The target is a transposase MuDR N-terminal domain-containing protein: MSSKLIFDFYYGEGNVRCGQNGVDLSEFKCMARGIARAAERSFEAVCNWLIRGFRIDPQTHGLTINAMVSREPIGYFWELMPIDCTDIWRRYVEMACERCWPLAILVHVYEKGNT

The starting antibody Fv, with its heavy and light chains each numbered sequentially: VH: QVQLQHSGGGLEQPGGSLRISCAASGFTFSSYLASWVRQAPGKGLQWVSTISTTDGTSHYADSVRGRFTVSRDTSKNMVYLQMNSLRVEDTALYYCVKIYSQEFFWGQGTLVTVSS VL: DIQMTQSPATLSVSPGETVTLSCRASQSVHNILAWYRHKAGQAPMILVSGASDLHSGAPARFSGSGYGTEFTLTITSLQSEDFAVYYCLQFLYGRWTFGQGTKVEVK

Predicted starting complex, target first:
Amino acid sequence: MSSKLIFDFYYGEGNVRCGQNGVDLSEFKCMARGIARAAERSFEAVCNWLIRGFRIDPQTHGLTINAMVSREPIGYFWELMPIDCTDIWRRYVEMACERCWPLAILVHVYEKGNT
Amino acid sequence: QVQLQHSGGGLEQPGGSLRISCAASGFTFSSYLASWVRQAPGKGLQWVSTISTTDGTSHYADSVRGRFTVSRDTSKNMVYLQMNSLRVEDTALYYCVKIYSQEFFWGQGTLVTVSS
Amino acid sequence: DIQMTQSPATLSVSPGETVTLSCRASQSVHNILAWYRHKAGQAPMILVSGASDLHSGAPARFSGSGYGTEFTLTITSLQSEDFAVYYCLQFLYGRWTFGQGTKVEVK
Repeated sequence: MSSKLIFDFYYGEGNVRCGQNGVDLSEFKCMARGIARAAERSFEAVCNWLIRGFRIDPQTHGLTINAMVSREPIGYFWELMPIDCTDIWRRYVEMACERCWPLAILVHVYEKGNT
Repeated sequence: QVQLQHSGGGLEQPGGSLRISCAASGFTFSSYLASWVRQAPGKGLQWVSTISTTDGTSHYADSVRGRFTVSRDTSKNMVYLQMNSLRVEDTALYYCVKIYSQEFFWGQGTLVTVSS
Repeated sequence: DIQMTQSPATLSVSPGETVTLSCRASQSVHNILAWYRHKAGQAPMILVSGASDLHSGAPARFSGSGYGTEFTLTITSLQSEDFAVYYCLQFLYGRWTFGQGTKVEVK
């Protein structure tokens, strides 16, 4: 079968809520998309793919991503983990597959030159 | 090809105990979820228990909690189900299902029969 | 627990027809959903996993779709072996729950 994994990309305006089960992204817009061979991609490749998908001008804007992860192996309490390099990306994908987690990513688009 | 091998089924009396186990050939993941799922005669599937092979965290259906224990041996890539205080309604074909990502891997199961 | 609701309960159809079965979850299960077929005297057969991925060994006439809370299984050109009971199930976090089944029977 295909090695394409379906991700939930959360984006746009919204507040990150924290409730009984930790982080809740329900206020954000959500776009479900597949990434073929996700565990084999570099972080740069994932970001470039997202830049094209969100129609971001890379000269003026960048993005950051945070993944929903759980301290518990069978995910009852969620938190956001920044993903900023290939090793973390690949470890996240592997971890989510091992634990049958939803693949949920918060995408933040920012204007370059601002911090 | 992934082949799951079950062992340890058989006939037991109510109140007795059995241990069933599951191994895989061709299954290359070292960490995954493993579920026990059973099918009673003429019935659909019923979830029994799940264990994370990463750290041993486990969960049980209410009907078996306190009587059944799921465990693993990571060095042998084995998953076990210890079934104590067996009841007639535990009679079923028991499947070990290894789950990685969004895919199931299972075999033909092992029959457990509980009768007087 | 996540409740899974299937509709219709029974579907009476003729061979060769195309049918669509529905499954609804009480809360989002993302794409962590599978469909299986159960025929009396046979082991369950997983048809679709990941909501839309045809399982190895499943006939190509089966297809699944959906995401979140609403899911469908479509059988094109229904064959004689397809008269059976079909179940959806979610397995998010490895805690399985099942729909009550849809019986597909010959008209």

All structures and binding effects here are computed predictions, not measurements.

The first variant swaps heavy Leu33 to Trp, Ile99 to Phe, Tyr100 to Gln and Ser101 to Arg. Leu33 rests on target Ile74, Arg99 and Cys100, while the other three lie along target Cys97 to Cys100. Is binding tighter, looser or the same? Far looser, by prediction. No reliable pose emerges, and the blame cannot be divided among four swaps.

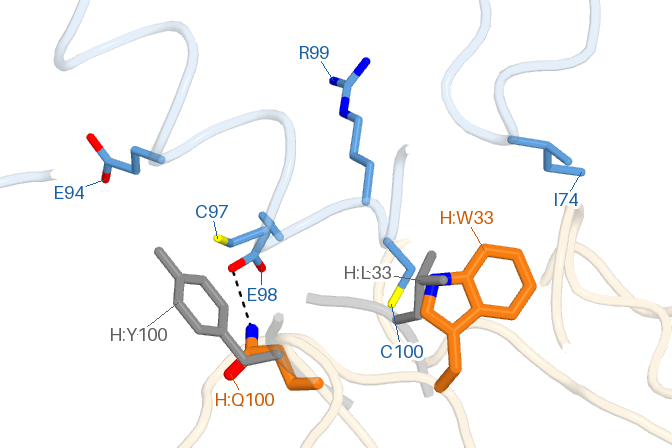
Heavy Leu33 to Trp and Tyr100 to Gln near target Ile74, Cys97 and Glu98, with old side chains gray, new ones orange and target residues blue. In every panel, a dashed line is a polar contact in that particular model; the text counts only contacts that most of the models share.

True or false: heavy Leu33 to Trp alone, against the same three target residues, would outperform the baseline. False, it is predicted to do far worse. Again the complex cannot be placed with confidence. The double ring is probably too bulky for a space that fits leucine.

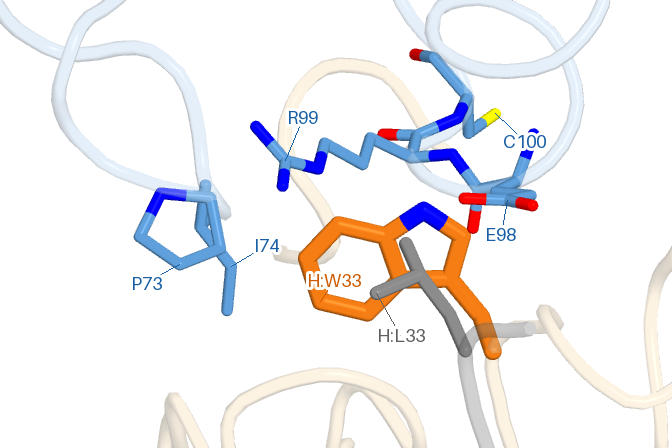
Heavy Leu33 to Trp, overlaid on the baseline pose, near target Ile74, Arg99 and Cys100.

Light Tyr93, in CDR-L3, lies against target Trp78 and Pro102. Does swapping it to Trp weaken the interaction? Yes, in the model. Trp keeps target Trp78 and reaches Gly75 but leaves Pro102, suggesting that the larger ring fits less well.

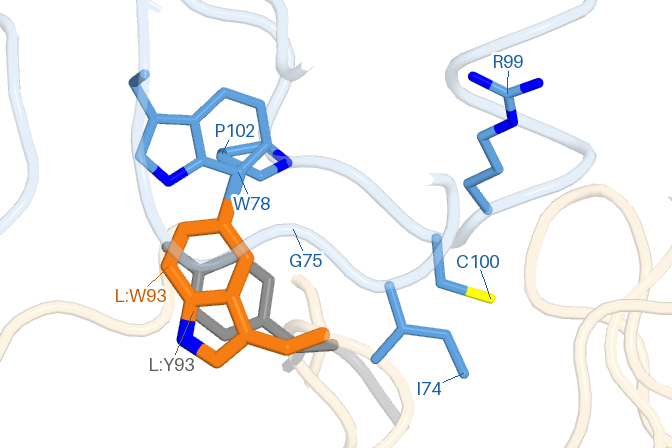
Light Tyr93 to Trp near target Gly75, Trp78 and Pro102.

Next come heavy Tyr32 to Arg, Asp55 to Tyr and Tyr100 to Ile, with light Ser56 to Pro. Asp55 touches target Pro73 and Tyr100 covers target Cys97 and Glu98; the other two only graze the target. Is this a weaker or stronger partner? Much weaker, the prediction says. With no dependable pose, there are no contacts to explain why.

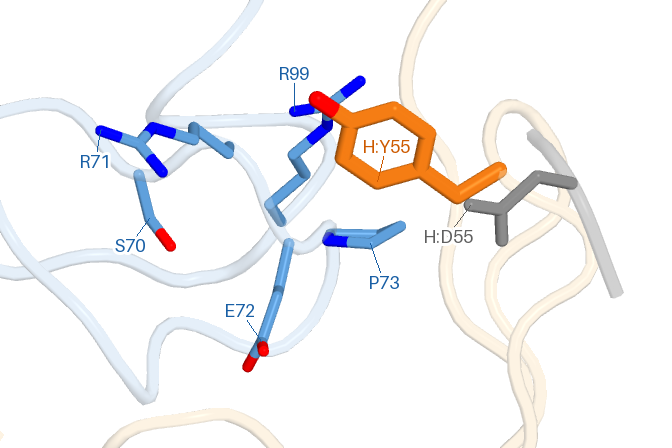
Heavy Asp55 to Tyr, overlaid on the baseline pose, near target Pro73 and Arg99.

Consider heavy Ser31 to Tyr and Tyr100 to Ala, with light Ser56 to Arg and Arg95 to Asp. Both heavy residues touch target Glu98, Ser56 brushes target Met1, and Arg95 hydrogen-bonds to target Tyr76. Harmful or helpful? Very harmful, as computed. The pose is uncertain; losing the heavy Tyr100 ring may contribute, but that swap is not isolated.

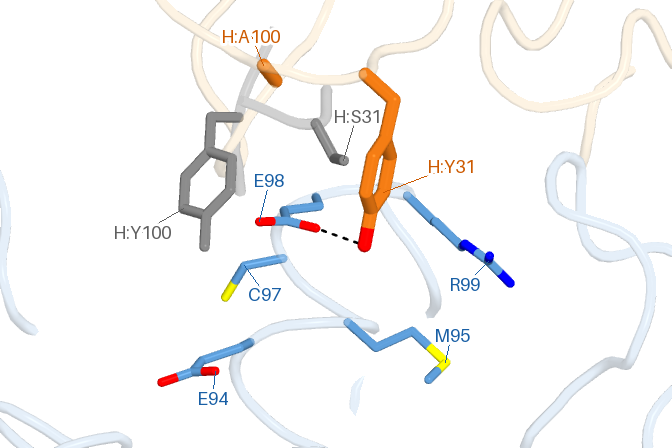
Heavy Tyr100 to Ala and Ser31 to Tyr near target Cys97 and Glu98.

Now take heavy Thr54 to Val, Tyr100 to Asp and Ser101 to Pro, with light Leu54 to Glu. Tyr100 and Ser101 meet target Cys97, Ser101 through a backbone hydrogen bond; the others make little or no contact. Tighter, looser or unchanged? Predicted binding is far looser, with no trustworthy pose. Proline cannot donate a backbone hydrogen bond, and Asp could repel target Glu98, so either might contribute.

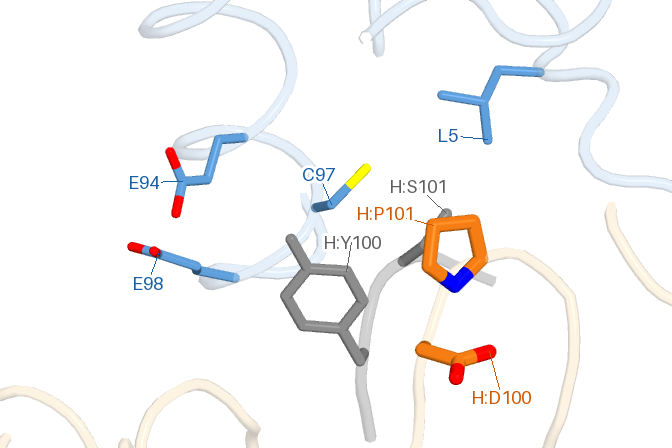
Heavy Ser101 to Pro and Tyr100 to Asp, overlaid on the baseline pose, near target Cys97 and Glu98.

Light Ile32, in CDR-L1, just brushes target Cys100 and Trp101. True or false: swapping it to Phe would beat the baseline. True, by a wide predicted margin, and this becomes the baseline. The ring settles on both residues, probably filling a hydrophobic gap. Light Tyr93 also gains a backbone hydrogen bond to target Cys100.

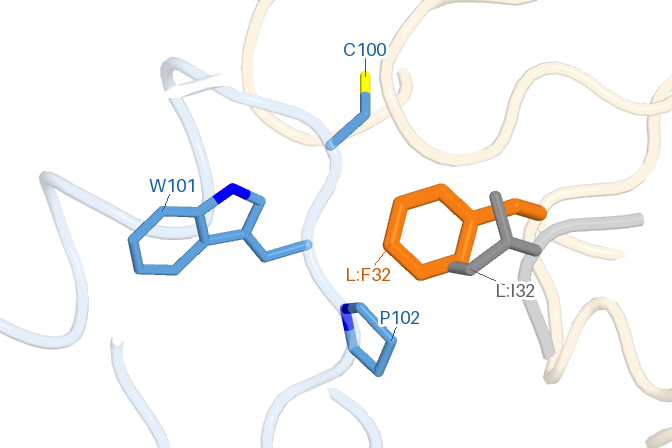
Light Ile32 to Phe near target Cys100, Trp101 and Pro102.

Besides that bond, light Tyr93 now contacts target Ile74, Trp78, Trp101 and Pro102. Does swapping it to Asn weaken the interaction? Yes, sharply, in the prediction. Asn only skims the target and loses the backbone bond, apparently giving up the ring's packing for little in return.

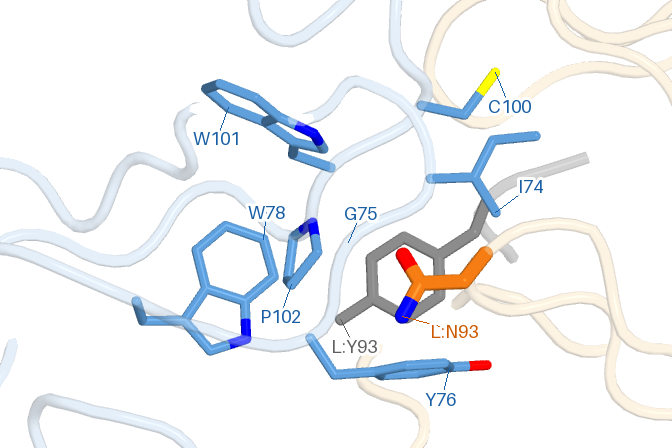
Light Tyr93 to Asn near target Ile74, Trp78 and Cys100.

Another variant combines heavy Ser31 to Asn and Leu33 to Ala with light Phe32 to Leu and Phe91 to Val. Ser31 touches target Glu98, and the other three surround target Cys100. A weaker or stronger partner? Far weaker, as modelled, with no credible pose. Shrinking three hydrophobic side chains together plausibly leaves that patch poorly covered.

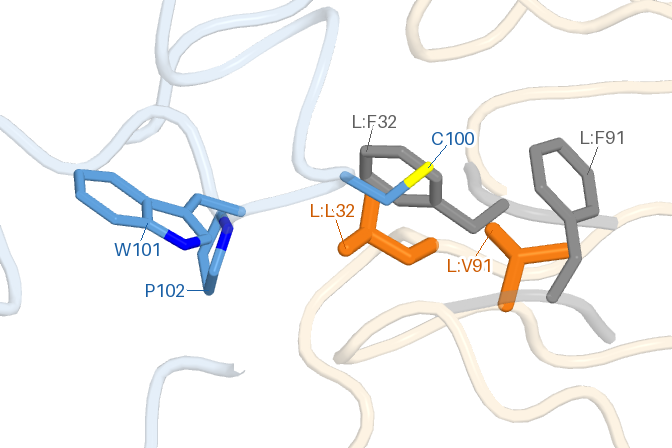
Light Phe32 to Leu and Phe91 to Val near target Cys100 and Trp101.

Try heavy Ile99 to Val with light Phe91 to Tyr, Tyr93 to Gly and Arg95 to Leu. Ile99 grazes target Cys100, Phe91 rests on it, Tyr93 spans target Ile74 to Pro102, and Arg95 now scarcely reaches target Tyr76. Harmful or helpful? Helpful, by prediction, and all four are carried forward.

The pose shifts. Heavy Val99 and light Tyr91 contact target Cys100, light Gly93 forms backbone hydrogen bonds with target Gly75 and Cys100, and light Leu95 covers target Ile74 to Tyr76. Glycine may let the loops draw close while leucine supplies nonpolar contact, though no swap can be credited alone.

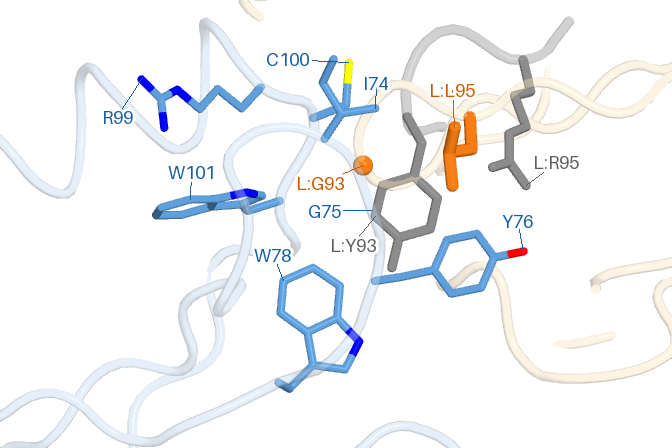
Light Tyr93 to Gly and Arg95 to Leu near target Ile74, Gly75, Tyr76 and Cys100.

Next are heavy Tyr32 to Asp and Thr54 to Ser, with light His30 to Tyr and Leu95 to Ile. The heavy pair graze target Glu98 and Arg99 respectively, His30 touches target Pro102, and Leu95 lies along target Ile74 to Tyr76. Tighter, looser or the same? Tighter, as computed, making this the baseline.

Heavy Ser54 hydrogen-bonds to target Arg99, light Tyr30 adds target Met68, and light Ile95 keeps leucine's contacts. The gains may outweigh placing heavy Asp32 beside the like charge of target Glu98.

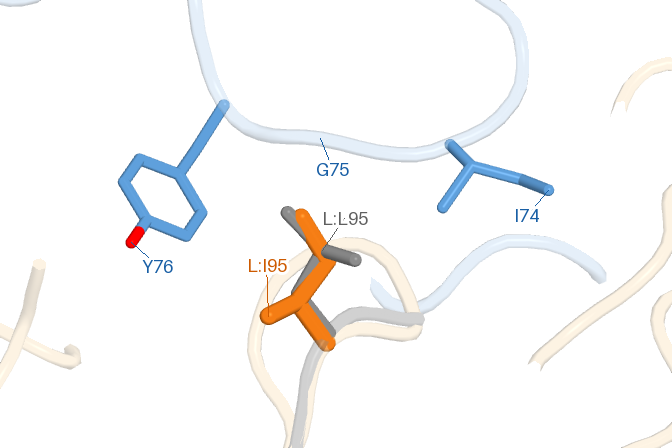
Light Leu95 to Ile near target Ile74, Gly75 and Tyr76.

Light Gly93 holds target Gly75 and Cys100 by their backbones. True or false: swapping it to Arg would improve on the baseline. False, it is predicted to fall far short. Arg reaches target Tyr76 and Trp78, but the Gly75 bond goes, as does light Gln27's bond to target Asn21. The long side chain probably disrupts the close fit.

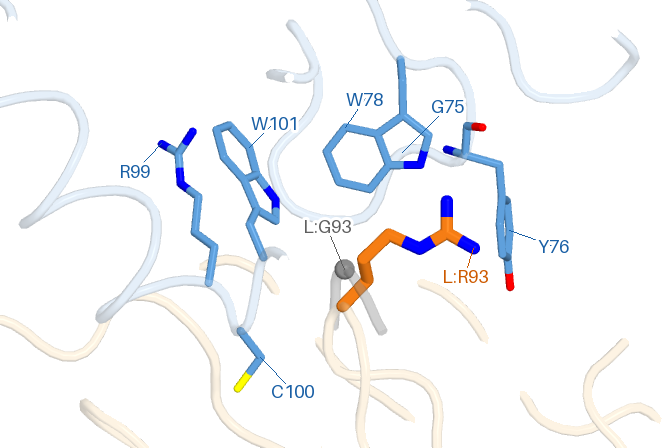
Light Gly93 to Arg near target Gly75, Tyr76, Trp78 and Cys100.

Suppose we swap heavy Leu33 to Asn and Tyr100 to Trp, with light Phe32 to Ala and Leu92 to Phe. On the target, Leu33 touches Ile74 and Arg99, Tyr100 hydrogen-bonds to Glu94, Phe32 covers Cys100 to Pro102, and Leu92 meets Tyr76 and Trp78. Is the interaction weakened? Yes, greatly, in the model.

Light Phe92 keeps its neighbors, but light Ala32 loses steady contact and heavy Trp100 leaves target Glu94. Heavy Asn33 trades its packing for a bond to target Pro73's backbone, which seemingly cannot compensate.

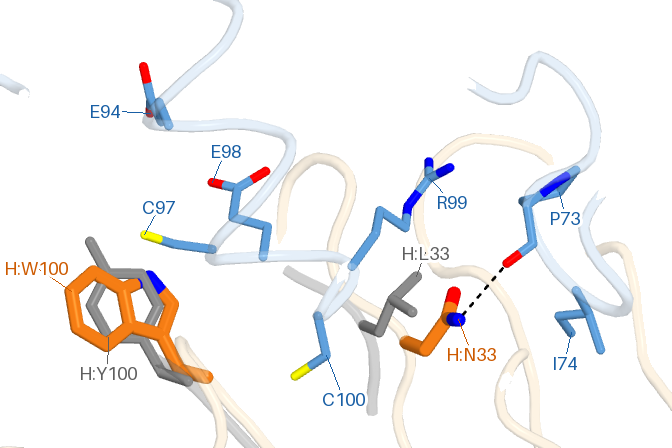
Heavy Tyr100 to Trp and Leu33 to Asn near target Pro73, Glu94, Cys97 and Glu98.

What of heavy Ser52 to Asp and Thr57 to Val, with light Tyr30 to Asn and Gly93 to Lys? The heavy pair border target Pro73 and Ile74, Tyr30 covers target Met68 and Pro102, and Gly93 makes its two backbone bonds. Weaker or stronger? Much weaker, by prediction. Heavy Asp52 gains a salt bridge to target Arg99 and light Asn30 bonds to target Asp8, but the lost ring packing and Gly75 bond may matter more.

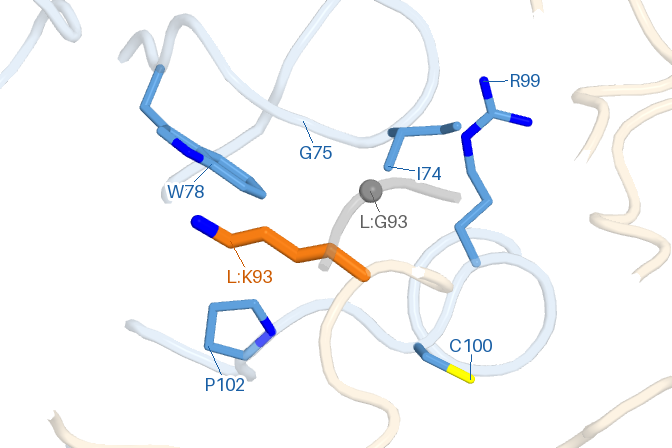
Light Gly93 to Lys near target Ile74, Gly75, Trp78 and Cys100.

Heavy Ser31, in CDR-H1, hydrogen-bonds to target Glu98. Is swapping it to Gly harmful or helpful? Neither, as far as the prediction shows, and Ser stays. Gly hardly reaches Glu98, suggesting the bond adds little, perhaps because water can replace it.

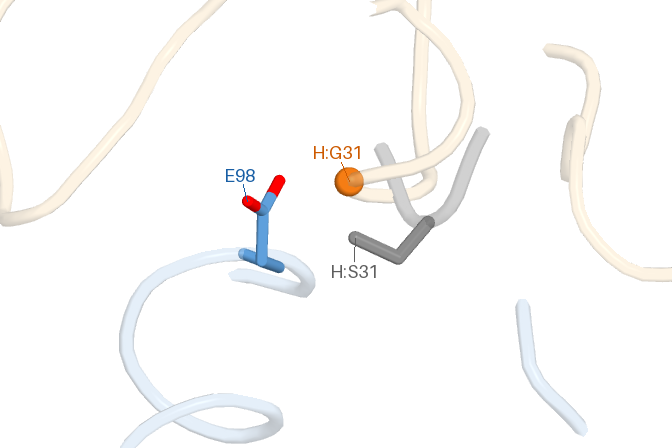
Heavy Ser31 to Gly near target Glu98.

Light Phe32 lies across target Cys100, Trp101 and Pro102. Would swapping it to Val make binding tighter, looser or no different? Looser, as modelled. Val retains Cys100 and Pro102 but misses Trp101. Like the original isoleucine, it seems to lack the ring's reach.

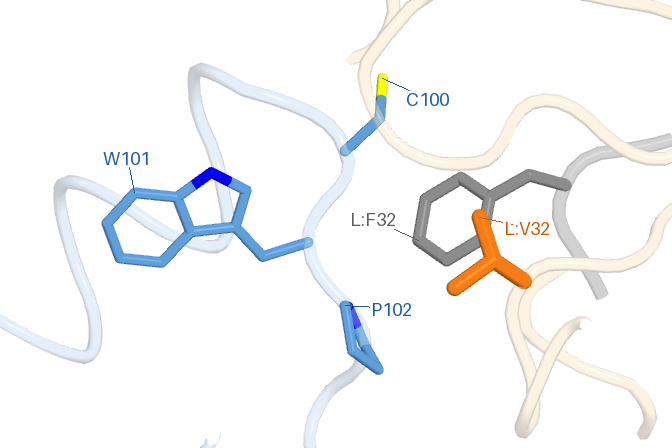
Light Phe32 to Val near target Cys100, Trp101 and Pro102.

Take heavy Ser31 to Arg and Ser101 to Arg, with light Tyr30 to Phe and Gly93 to Lys. The serines bond to target Glu98 and Cys97, Tyr30 touches target Met68 and Pro102, and Gly93 bonds to target Gly75 and Cys100. True or false: this variant would outperform the baseline. False, it is predicted to underperform. Light Lys93 adds bonds to target Ser70 and Glu72, and light Phe30 reaches target Trp78, but both serines' bonds disappear. The contacts do not single out a cause.

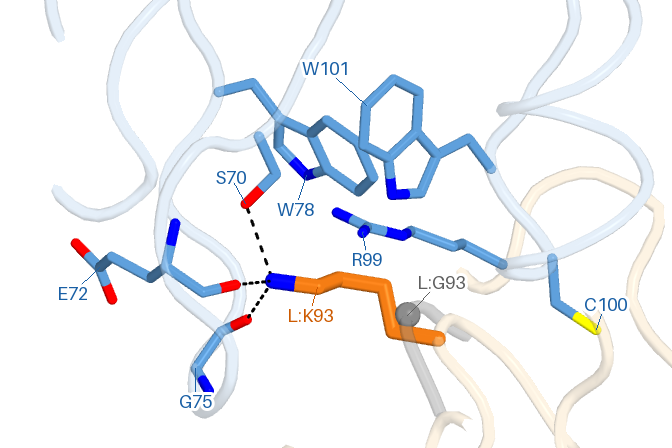
Light Gly93 to Lys near target Ser70, Glu72, Gly75 and Cys100.

The best design, predicted to bind far better than the start, carries heavy Asp32, Ser54 and Val99 with light Tyr30, Phe32, Tyr91, Gly93 and Ile95: VH: QVQLQHSGGGLEQPGGSLRISCAASGFTFSSDLASWVRQAPGKGLQWVSTISTSDGTSHYADSVRGRFTVSRDTSKNMVYLQMNSLRVEDTALYYCVKVYSQEFFWGQGTLVTVSS VL: DIQMTQSPATLSVSPGETVTLSCRASQSVYNFLAWYRHKAGQAPMILVSGASDLHSGAPARFSGSGYGTEFTLTITSLQSEDFAVYYCLQYLGGIWTFGQGTKVEVK

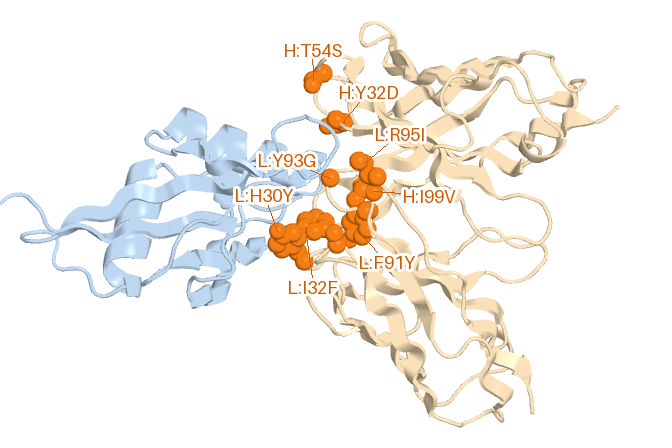
The final complex, with the target pale blue, the binder pale orange and side chains that differ from the start as orange spheres.

The predictions favor close, largely nonpolar coverage of two target loops. Target Cys100 to Pro102 wants an aromatic ring at light 32, the only gain traced to a single swap, flanked by rings at light 30 and 91. Target Ile74 to Tyr76 suits aliphatic side chains at heavy 33 and light 95, with glycine at light 93 bridging both loops through its backbone. On the target's Glu94 to Arg99 helix, they favor keeping heavy Tyr100 and Ser101, although these were only changed alongside other residues; heavy Ser31 appears dispensable.

They disfavor Trp at heavy 33, small side chains at light 32, and Trp, Asn, Arg or probably Lys at light 93. New polar contacts do not appear to repay the loss of a close fit.